Reshaping a minibinder against a Chengkuizengella methyltransferase family protein

The surface covered by this binder lies at the C-terminal end of the target sequence, where two helical stretches and a short loop present hydrophobic side chains among polar and charged ones. The target is a methylphosphotriester-DNA--protein-cysteine methyltransferase family protein from Chengkuizengella, possibly just one domain of it. All structures and binding effects described here come from computation rather than measurement.

Target sequence: MMETSYWDAIINNDKSFDGVFFYAVKSTGIFCRPSCKSKIPIQKNVHIYKTAVEAERNGFRSCKRCCPTDRSWVDSSEEISNKAIFIIKQNFQDEVQLNQIAAAIAIDPYHLLRTFKKHTGKTPLEYLQEVRLTKAREALLDTNQTITEIALNHGFNSTAYFSTVFKKSTGYSPSKFRKKIFSSVN

Starting binder: QSLFERFVILFVRIAREIRKTPGSPELFRELRRLLREALKSGDGDFRFILRQLRRLRRRVRAARRRAQ

Co-folded model of the target and the binder:
């Protein structure tokens, strides 16, 4: 049975799932990346494979449009990074450690660290903090939550630490940022 | 001074200028749209957003001249 997130990625041509899975279409005998721009298939004709090798072993050929096997070395790095980004974005509110991300992807933590930094320019934990701070900026504008509530709801262990990293990132403390934006738009 | 901080400074100035411009609800809507893009952006796109803010400021100033 196909997970709903996989089907949603196929119908939306979602590049963030490239490297998470491949889909094979029974009627064409071809397998593709989720971002492939070919015609969206009928769902019951689709098989999901975690690797291109599995798809080939089951008799499917690579799509000539998205070239899933011709870019496997580049796609492997992008695949790992995209899997890690997906996990970070789904779990940013909770404690997230490098070992947990690596375990979820079934790779060595050093391989994850090197590959992710090469692909994104950041470590996974630096990327996590950026996601948290981006979401916090939106929450400061969109909610009446206190600074303490926003910090805790965005995975920060203390309000003091949150305020320090927020100011380093934006140039403003959270409260000063909220005040400046509210007075400008209201 | 970070690019995000530069965005906020210019954003606040433009908001003030729009308030002085009669009949400008579309200018405020565009300013809010640029704010939303800036809130969602990582480091890489702030130069582009700053360029869009400068273009909006020119529109605001043109609208103010027409109102005089």
């Amino acid at each position: 049975m196909m997970e709903t997130s996989y089907w949603d990625a196929i119908i939306n041509n979602d590049k963030s799932f490239d490297g998470v899975f491949f889909y094979a279409v029974k009627s064409t005998g071809i397998f593709c990346r989720p971002s492939c721009k070919s015609k969206i298939p009928i769902q019951k004709n689709v098989h999901i494979y975690k690797t291109a090798v599995e798809a080939e072993r089951n008799g499917f050929r690579s799509c000539k449009r998205c070239c899933p096997t011709d870019r496997s070395w580049v796609d492997s790095s992008e695949e790992i990074s995209n899997k890690a980004i997906f996990i970070i974005k789904q779990n940013f509110q909770d404690e997230v450690q490098l070992n947990q991300i690596a375990a979820a992807i079934a790779i060595d933590p050093y391989h994850l660290l090197r590959t992710f930094k090469k692909h994104t320019g950041k470590t996974p934990l630096e990327y996590l903090q950026e996601v948290r701070l981006t979401k916090a900026r939106e929450a400061l504008l969109d909610t009446n939550q206190t600074i303490t509530e926003i910090a805790l709801n965005h995975g920060f262990n203390s309000t003091a630490y949150f305020s320090t990293v927020f100011k380093k990132s934006t140039g403003y403390s959270p409260s000063k940022f909220r005040k400046k934006i509210f007075s400008s738009v209201n | 001074q970070s690019l995000f901080e530069r965005f906020v400074i210019l954003f606040v100035r433009i908001a003030r200028e729009i308030r002085k411009t009669p009949g400008s609800p579309e200018l405020f809507r565009e300013l809010r749209r640029l704010l939303r893009e800036a809130l969602k952006s990582g480091d890489g796109d702030f130069r582009f957003i700053l360029r869009q803010l400068r273009r909006l400021r020119r529109r605001v100033r043109a609208a103010r001249r027409r109102a005089q």

The binder has 68 residues in three helices and meets the target mainly through the first two. Each round makes one or two substitutions in the running best, initially the starting design, and compares the result with it.

Round 1 tests E5L in the binder's first helix, where Glu5 rests against the target's Tyr172. The substitution is predicted to be deleterious and is dropped. The variant has no reliable modelled pose, so its contacts cannot explain the result. Leucine may fit poorly here, even though a hydrophobic group beside an aromatic ring looks reasonable.

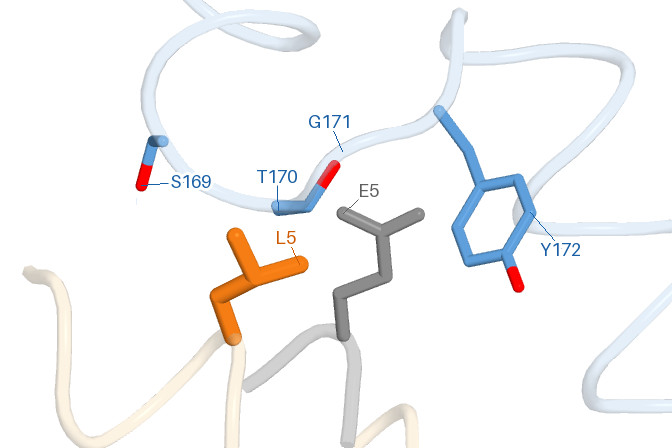
E5L near the target's Thr170, Gly171 and Tyr172, with the old side chain in gray, the new one in orange and target residues in blue. Throughout, dashed lines are the polar contacts of just the one model drawn; some don't hold up in repeat predictions, and the text doesn't count them.

Round 2 makes F28R in the second helix, replacing a phenylalanine that only grazes the target's Ser184. The predicted effect is neutral. Arg28 finds no lasting partner, while the binder's Ser2 gains a hydrogen bond to the backbone of the target's Ser169. Position 28 probably contributes little in this design, and Phe28 stays.

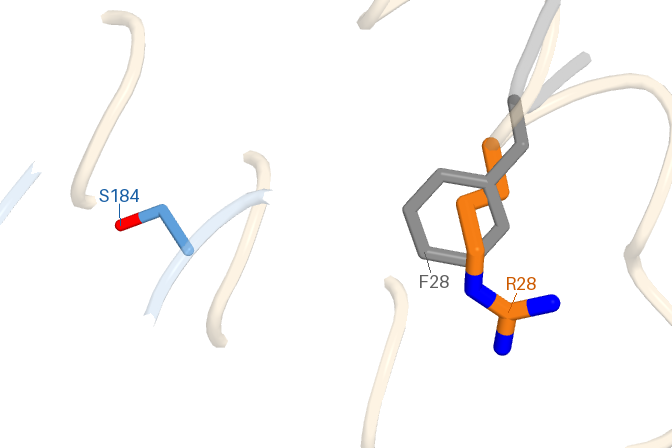
F28R beside the target's Ser184.

Round 3 pairs A38W with K40H in the second helix. Ala38 lightly contacts the target's Arg137, and Lys40 skims its Thr134, Arg137 and Glu138. Together the substitutions are expected neither to help nor to hurt. Trp38 packs against the target's Phe177, and His40 lies against Glu138 and hydrogen bonds to it. However, the binder's Leu39 loses Phe177, and its Ser41 loses a backbone hydrogen bond to Arg137. The gains and losses may cancel, and neither substitution is kept.

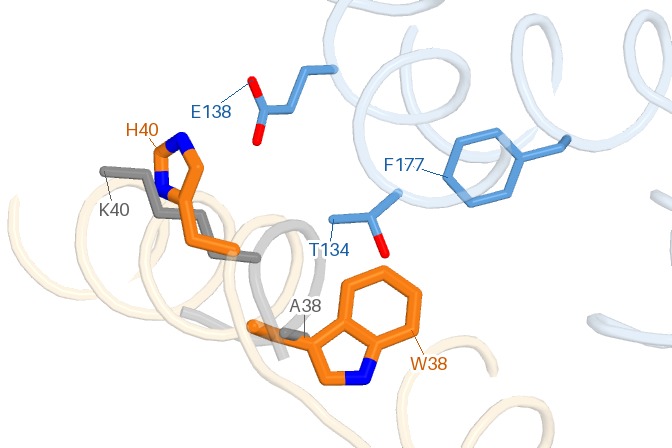
A38W and K40H with the target's Thr134, Glu138 and Phe177.

Round 4 introduces L35V. Leu35, in the second helix, sits against the target's Leu141 and Ile181. The predicted effect is negative, and the variant cannot be placed on the target with confidence. Valine is shorter, branches close to the backbone and is less suited to a helix, so it may fail to fill the space that leucine occupies. Leu35 is retained.

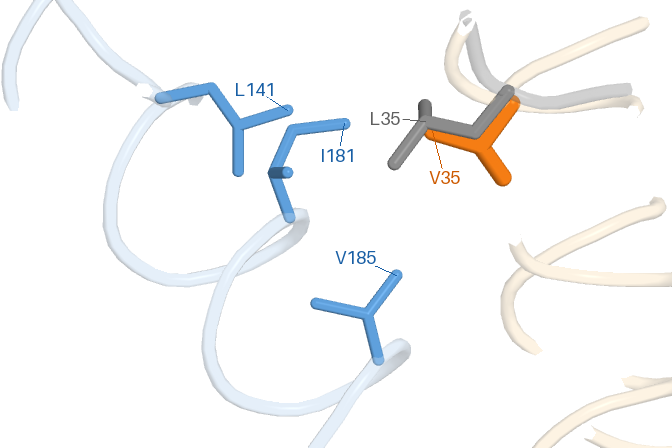
L35V facing the target's Leu141, Ile181 and Val185.

Round 5 changes the same leucine, with its contacts to the target's Leu141 and Ile181, through L35Y. This is expected to hurt, and again no dependable pose emerges. Tyrosine brings a bulky ring and a polar hydroxyl to an aliphatic patch. Since both a smaller and a larger residue fare worse, the site appears to select for shape, and Leu35 remains.

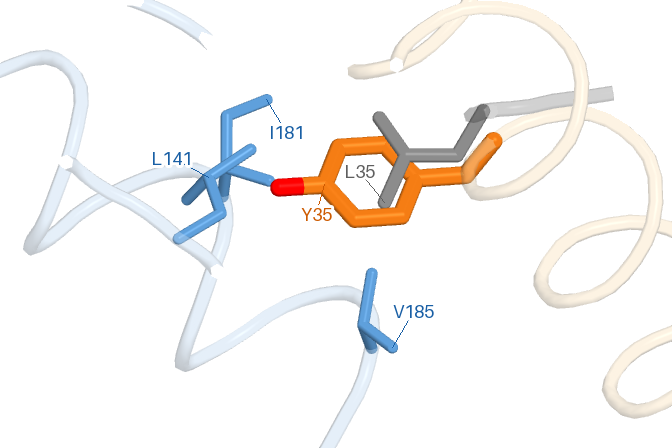
L35Y with the target's Leu141, Ile181 and Val185.

Round 6 tries F4M in the first helix, where Phe4 lies against the target's Arg137, Thr170 and Phe177. The substitution is predicted to be beneficial, and the variant becomes the running best. Met4 keeps the same partners, while the binder's Leu39 stops packing against Arg137. No added contact accounts for the gain, but a flexible methionine may settle among these residues more easily than a rigid ring.

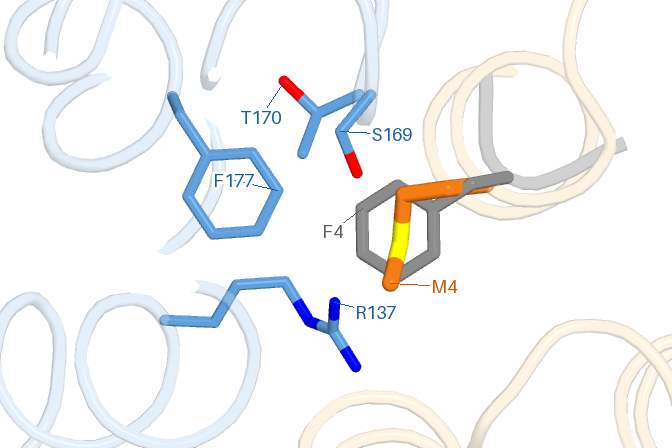
F4M among the target's Arg137, Ser169, Thr170 and Phe177.

Round 7 combines S2F and V12L. Ser2, in the binder's N-terminal loop, brushes the target's Ser169, Thr170 and Gly171, while Val12, in the first helix, just reaches its Lys180 and Ser184. The pair is predicted to be strongly deleterious and is discarded. No trustworthy pose is found. Both substitutions add bulk near the target, so crowding is plausible, but the effect cannot be assigned to either alone.

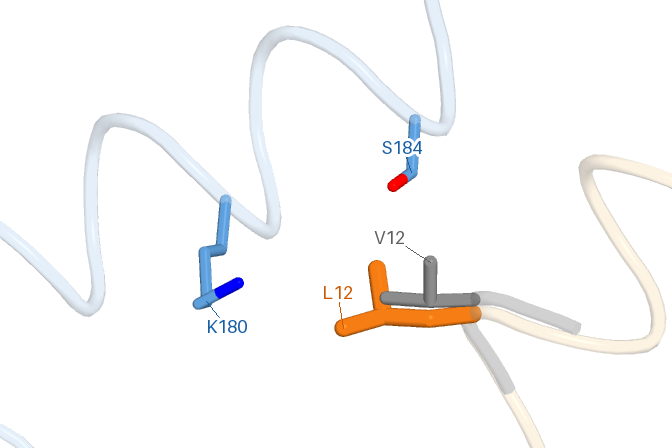
V12L near the target's Lys180 and Ser184.

Round 8 moves to the third helix with F46Y, at a residue in marginal contact with the target's Arg137. The predicted effect is negligible. Tyr46 is just as peripheral, and its hydroxyl gains no hydrogen bond to the target, which likely explains the indifference. Phe46 stays.

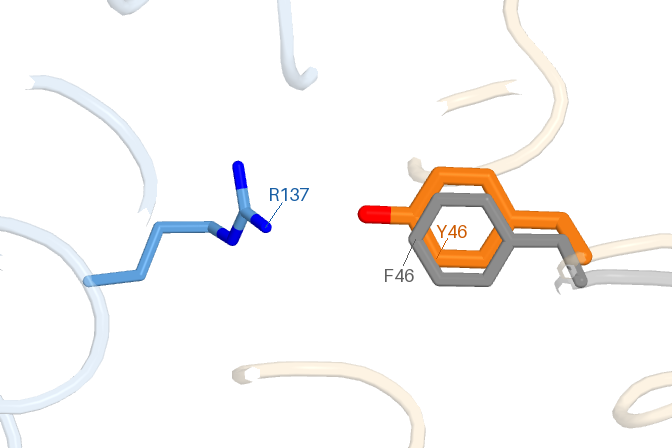
F46Y beside the target's Arg137.

Round 9 applies S2T to the serine that skirts the target's Ser169, Thr170 and Gly171. It is predicted to be neutral and is not adopted. Thr2 does hydrogen bond to the backbone of Ser169. Such a bond at an exposed edge may be worth little, because water can satisfy the same groups.

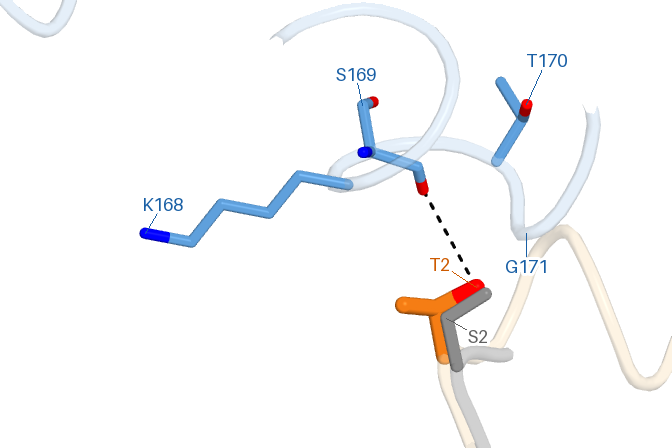
S2T alongside the target's Lys168, Ser169, Thr170 and Gly171.

Round 10 tests R19T in the first helix. Arg19 leans on the target's Ser184 and hydrogen bonds to the backbone of Ser183 and Ser184. The substitution is expected to hurt, so Arg19 is kept. Thr19 makes no persistent contact with the target. Backbone carbonyls at the end of a helix welcome a positively charged donor, and threonine is uncharged and probably too short to reach them.

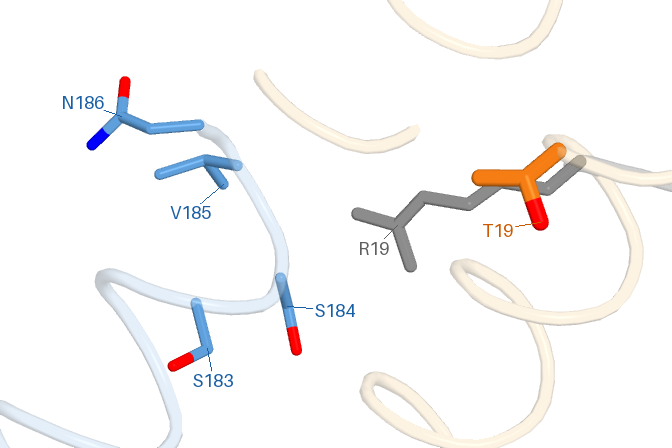
R19T opposite the target's Ser183, Ser184, Val185 and Asn186.

Round 11 makes S2P, again replacing the serine that lightly meets the target's Ser169, Thr170 and Gly171. The predicted effect is positive, and Pro2 joins Met4 in the running best. The proline packs against Ser169 and Thr170. Elsewhere, the binder's Glu5 gains a backbone-to-backbone hydrogen bond with Thr170, its Ala38 gains a backbone hydrogen bond to the target's Arg137, and its Leu39 packs against Arg137 again. Proline restricts the backbone and may steady the start of the first helix, seating the binder more closely.

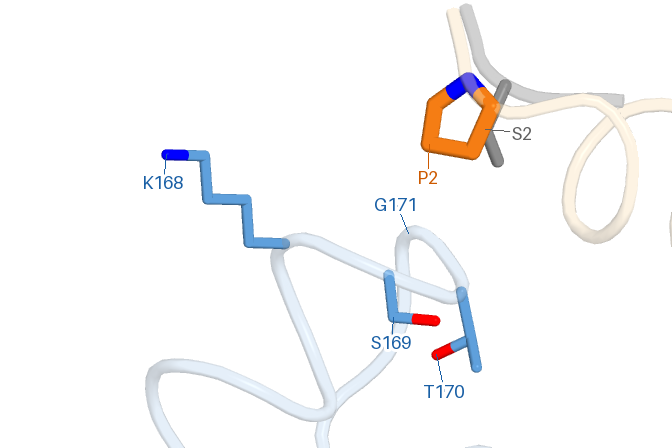
S2P next to the target's Lys168, Ser169, Thr170 and Gly171.

Round 12 brings together I9E and R32L. Ile9, in the first helix, grazes the target's Tyr172, and Arg32, in the second, grazes its Val185. The combination is expected to help, and both substitutions enter the running best. Glu9 remains at the fringe of Tyr172, whereas Leu32 packs against Val185. Leucine is a natural partner for valine, and glutamate suits an exposed helical position, so either or both may contribute.

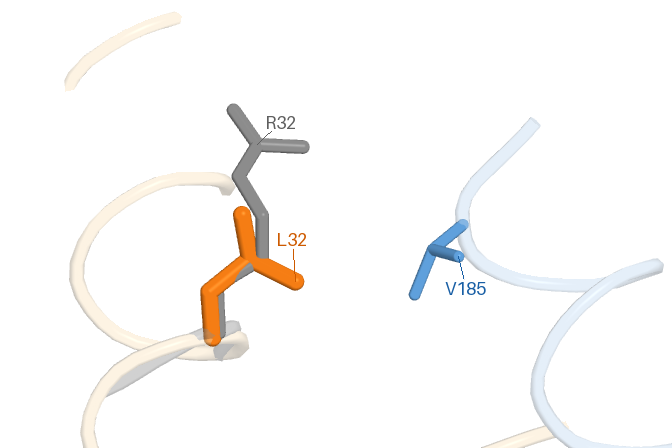
R32L beside the target's Val185.

Round 13 tries E5W. By now Glu5 lies against the target's Gly171 and Tyr172 and shares a backbone hydrogen bond with its Thr170. The substitution is predicted to be neutral, and Glu5 stays. Trp5 preserves these contacts. The binder's Pro2 also reaches Gly171, and its Glu9 gains a hydrogen bond to Tyr172 and a salt bridge to the target's Lys180. Why these additions bring no benefit is unclear, but the negative charge at position 5 seems dispensable in this design.

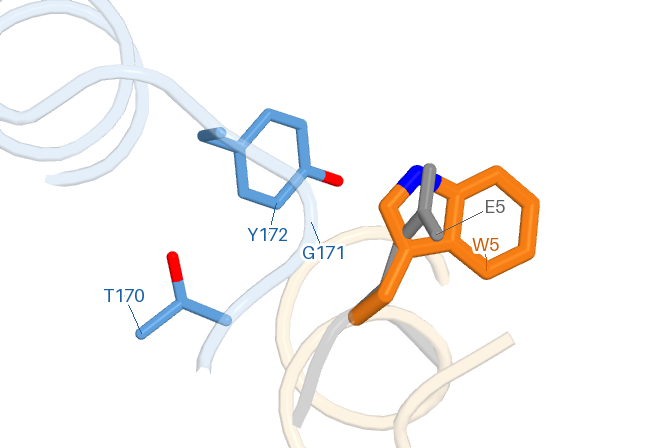
E5W with the target's Thr170, Gly171 and Tyr172.

Round 14 makes R19K, replacing the arginine that rests on the target's Ser184 and bonds to the backbone of Ser183 and Ser184. Predicted binding is about unchanged, so Arg19 remains. Lys19 loses the packing but keeps the hydrogen bonds and also reaches the backbone of the target's Asn186. Set beside the threonine result, this suggests that a long, positively charged donor is what matters.

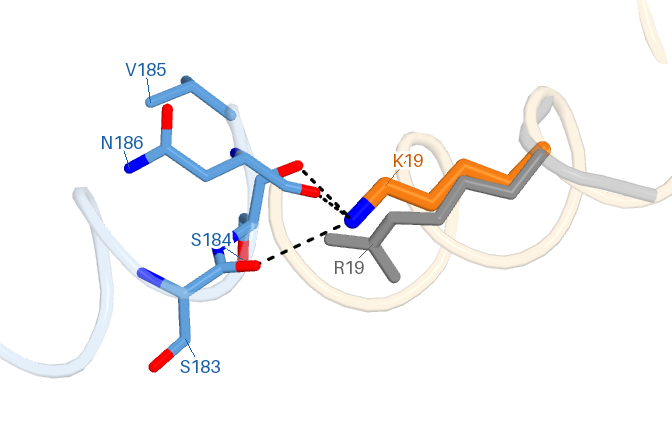
R19K facing the target's Ser183, Ser184, Val185 and Asn186.

Round 15 couples E17T with K40R. Glu17, in the first helix, has no stable contact with the target, while Lys40 now rests against the target's Glu138. The predicted effect is neutral, and neither substitution is carried forward. Thr17 also stays clear of the target, and Arg40 only skims Thr134, Arg137 and Glu138. Both positions probably lie too far toward solvent to matter much.

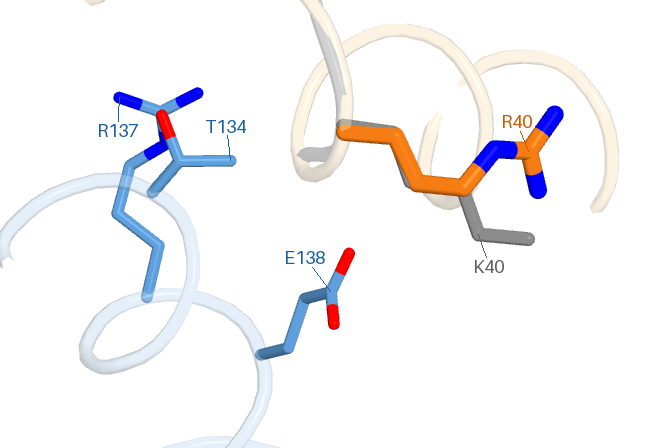
K40R near the target's Thr134, Arg137 and Glu138.

The best design overall comes from round 12 and carries S2P, F4M, I9E and R32L. It is predicted to bind far better than the starting design, and its interface is modelled with confidence.

Final binder: QPLMERFVELFVRIAREIRKTPGSPELFRELLRLLREALKSGDGDFRFILRQLRRLRRRVRAARRRAQ

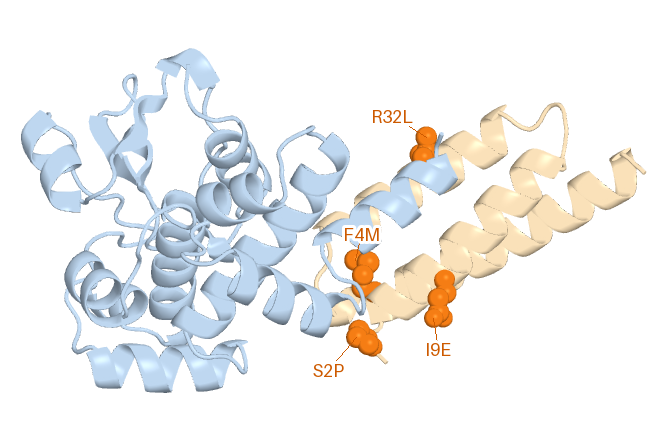
The final complex, with the target in pale blue, the binder in pale orange and the side chains that differ from the start as orange spheres.

For this target, the predictions favor well-fitted hydrophobic side chains at the center of the interface. The binder's Met4 is preferred over phenylalanine against the target's Arg137, Thr170 and Phe177, and Leu35 over valine or tyrosine against Leu141 and Ile181. The binder's Val8, Phe11 and Leu39, never varied, complete this core. Leu32 extends it to the target's Val185, although its predicted benefit is seen only together with Glu9.

Around the core, the predictions favor proline at binder position 2, beside the target's Ser169 and Thr170, and arginine or lysine at position 19 to reach the backbone of Ser183 and Ser184. A salt bridge from the binder's Arg36 to the target's Asp142 and backbone hydrogen bonds from Leu39 and Ser41 to Arg137 are present in both the starting and final designs. The predictions argue against leucine at position 5, a short side chain at 19, resizing Leu35, and adding bulk at 2 and 12 together. Extra polar contacts at the rim are not, by themselves, a dependable route to stronger predicted binding.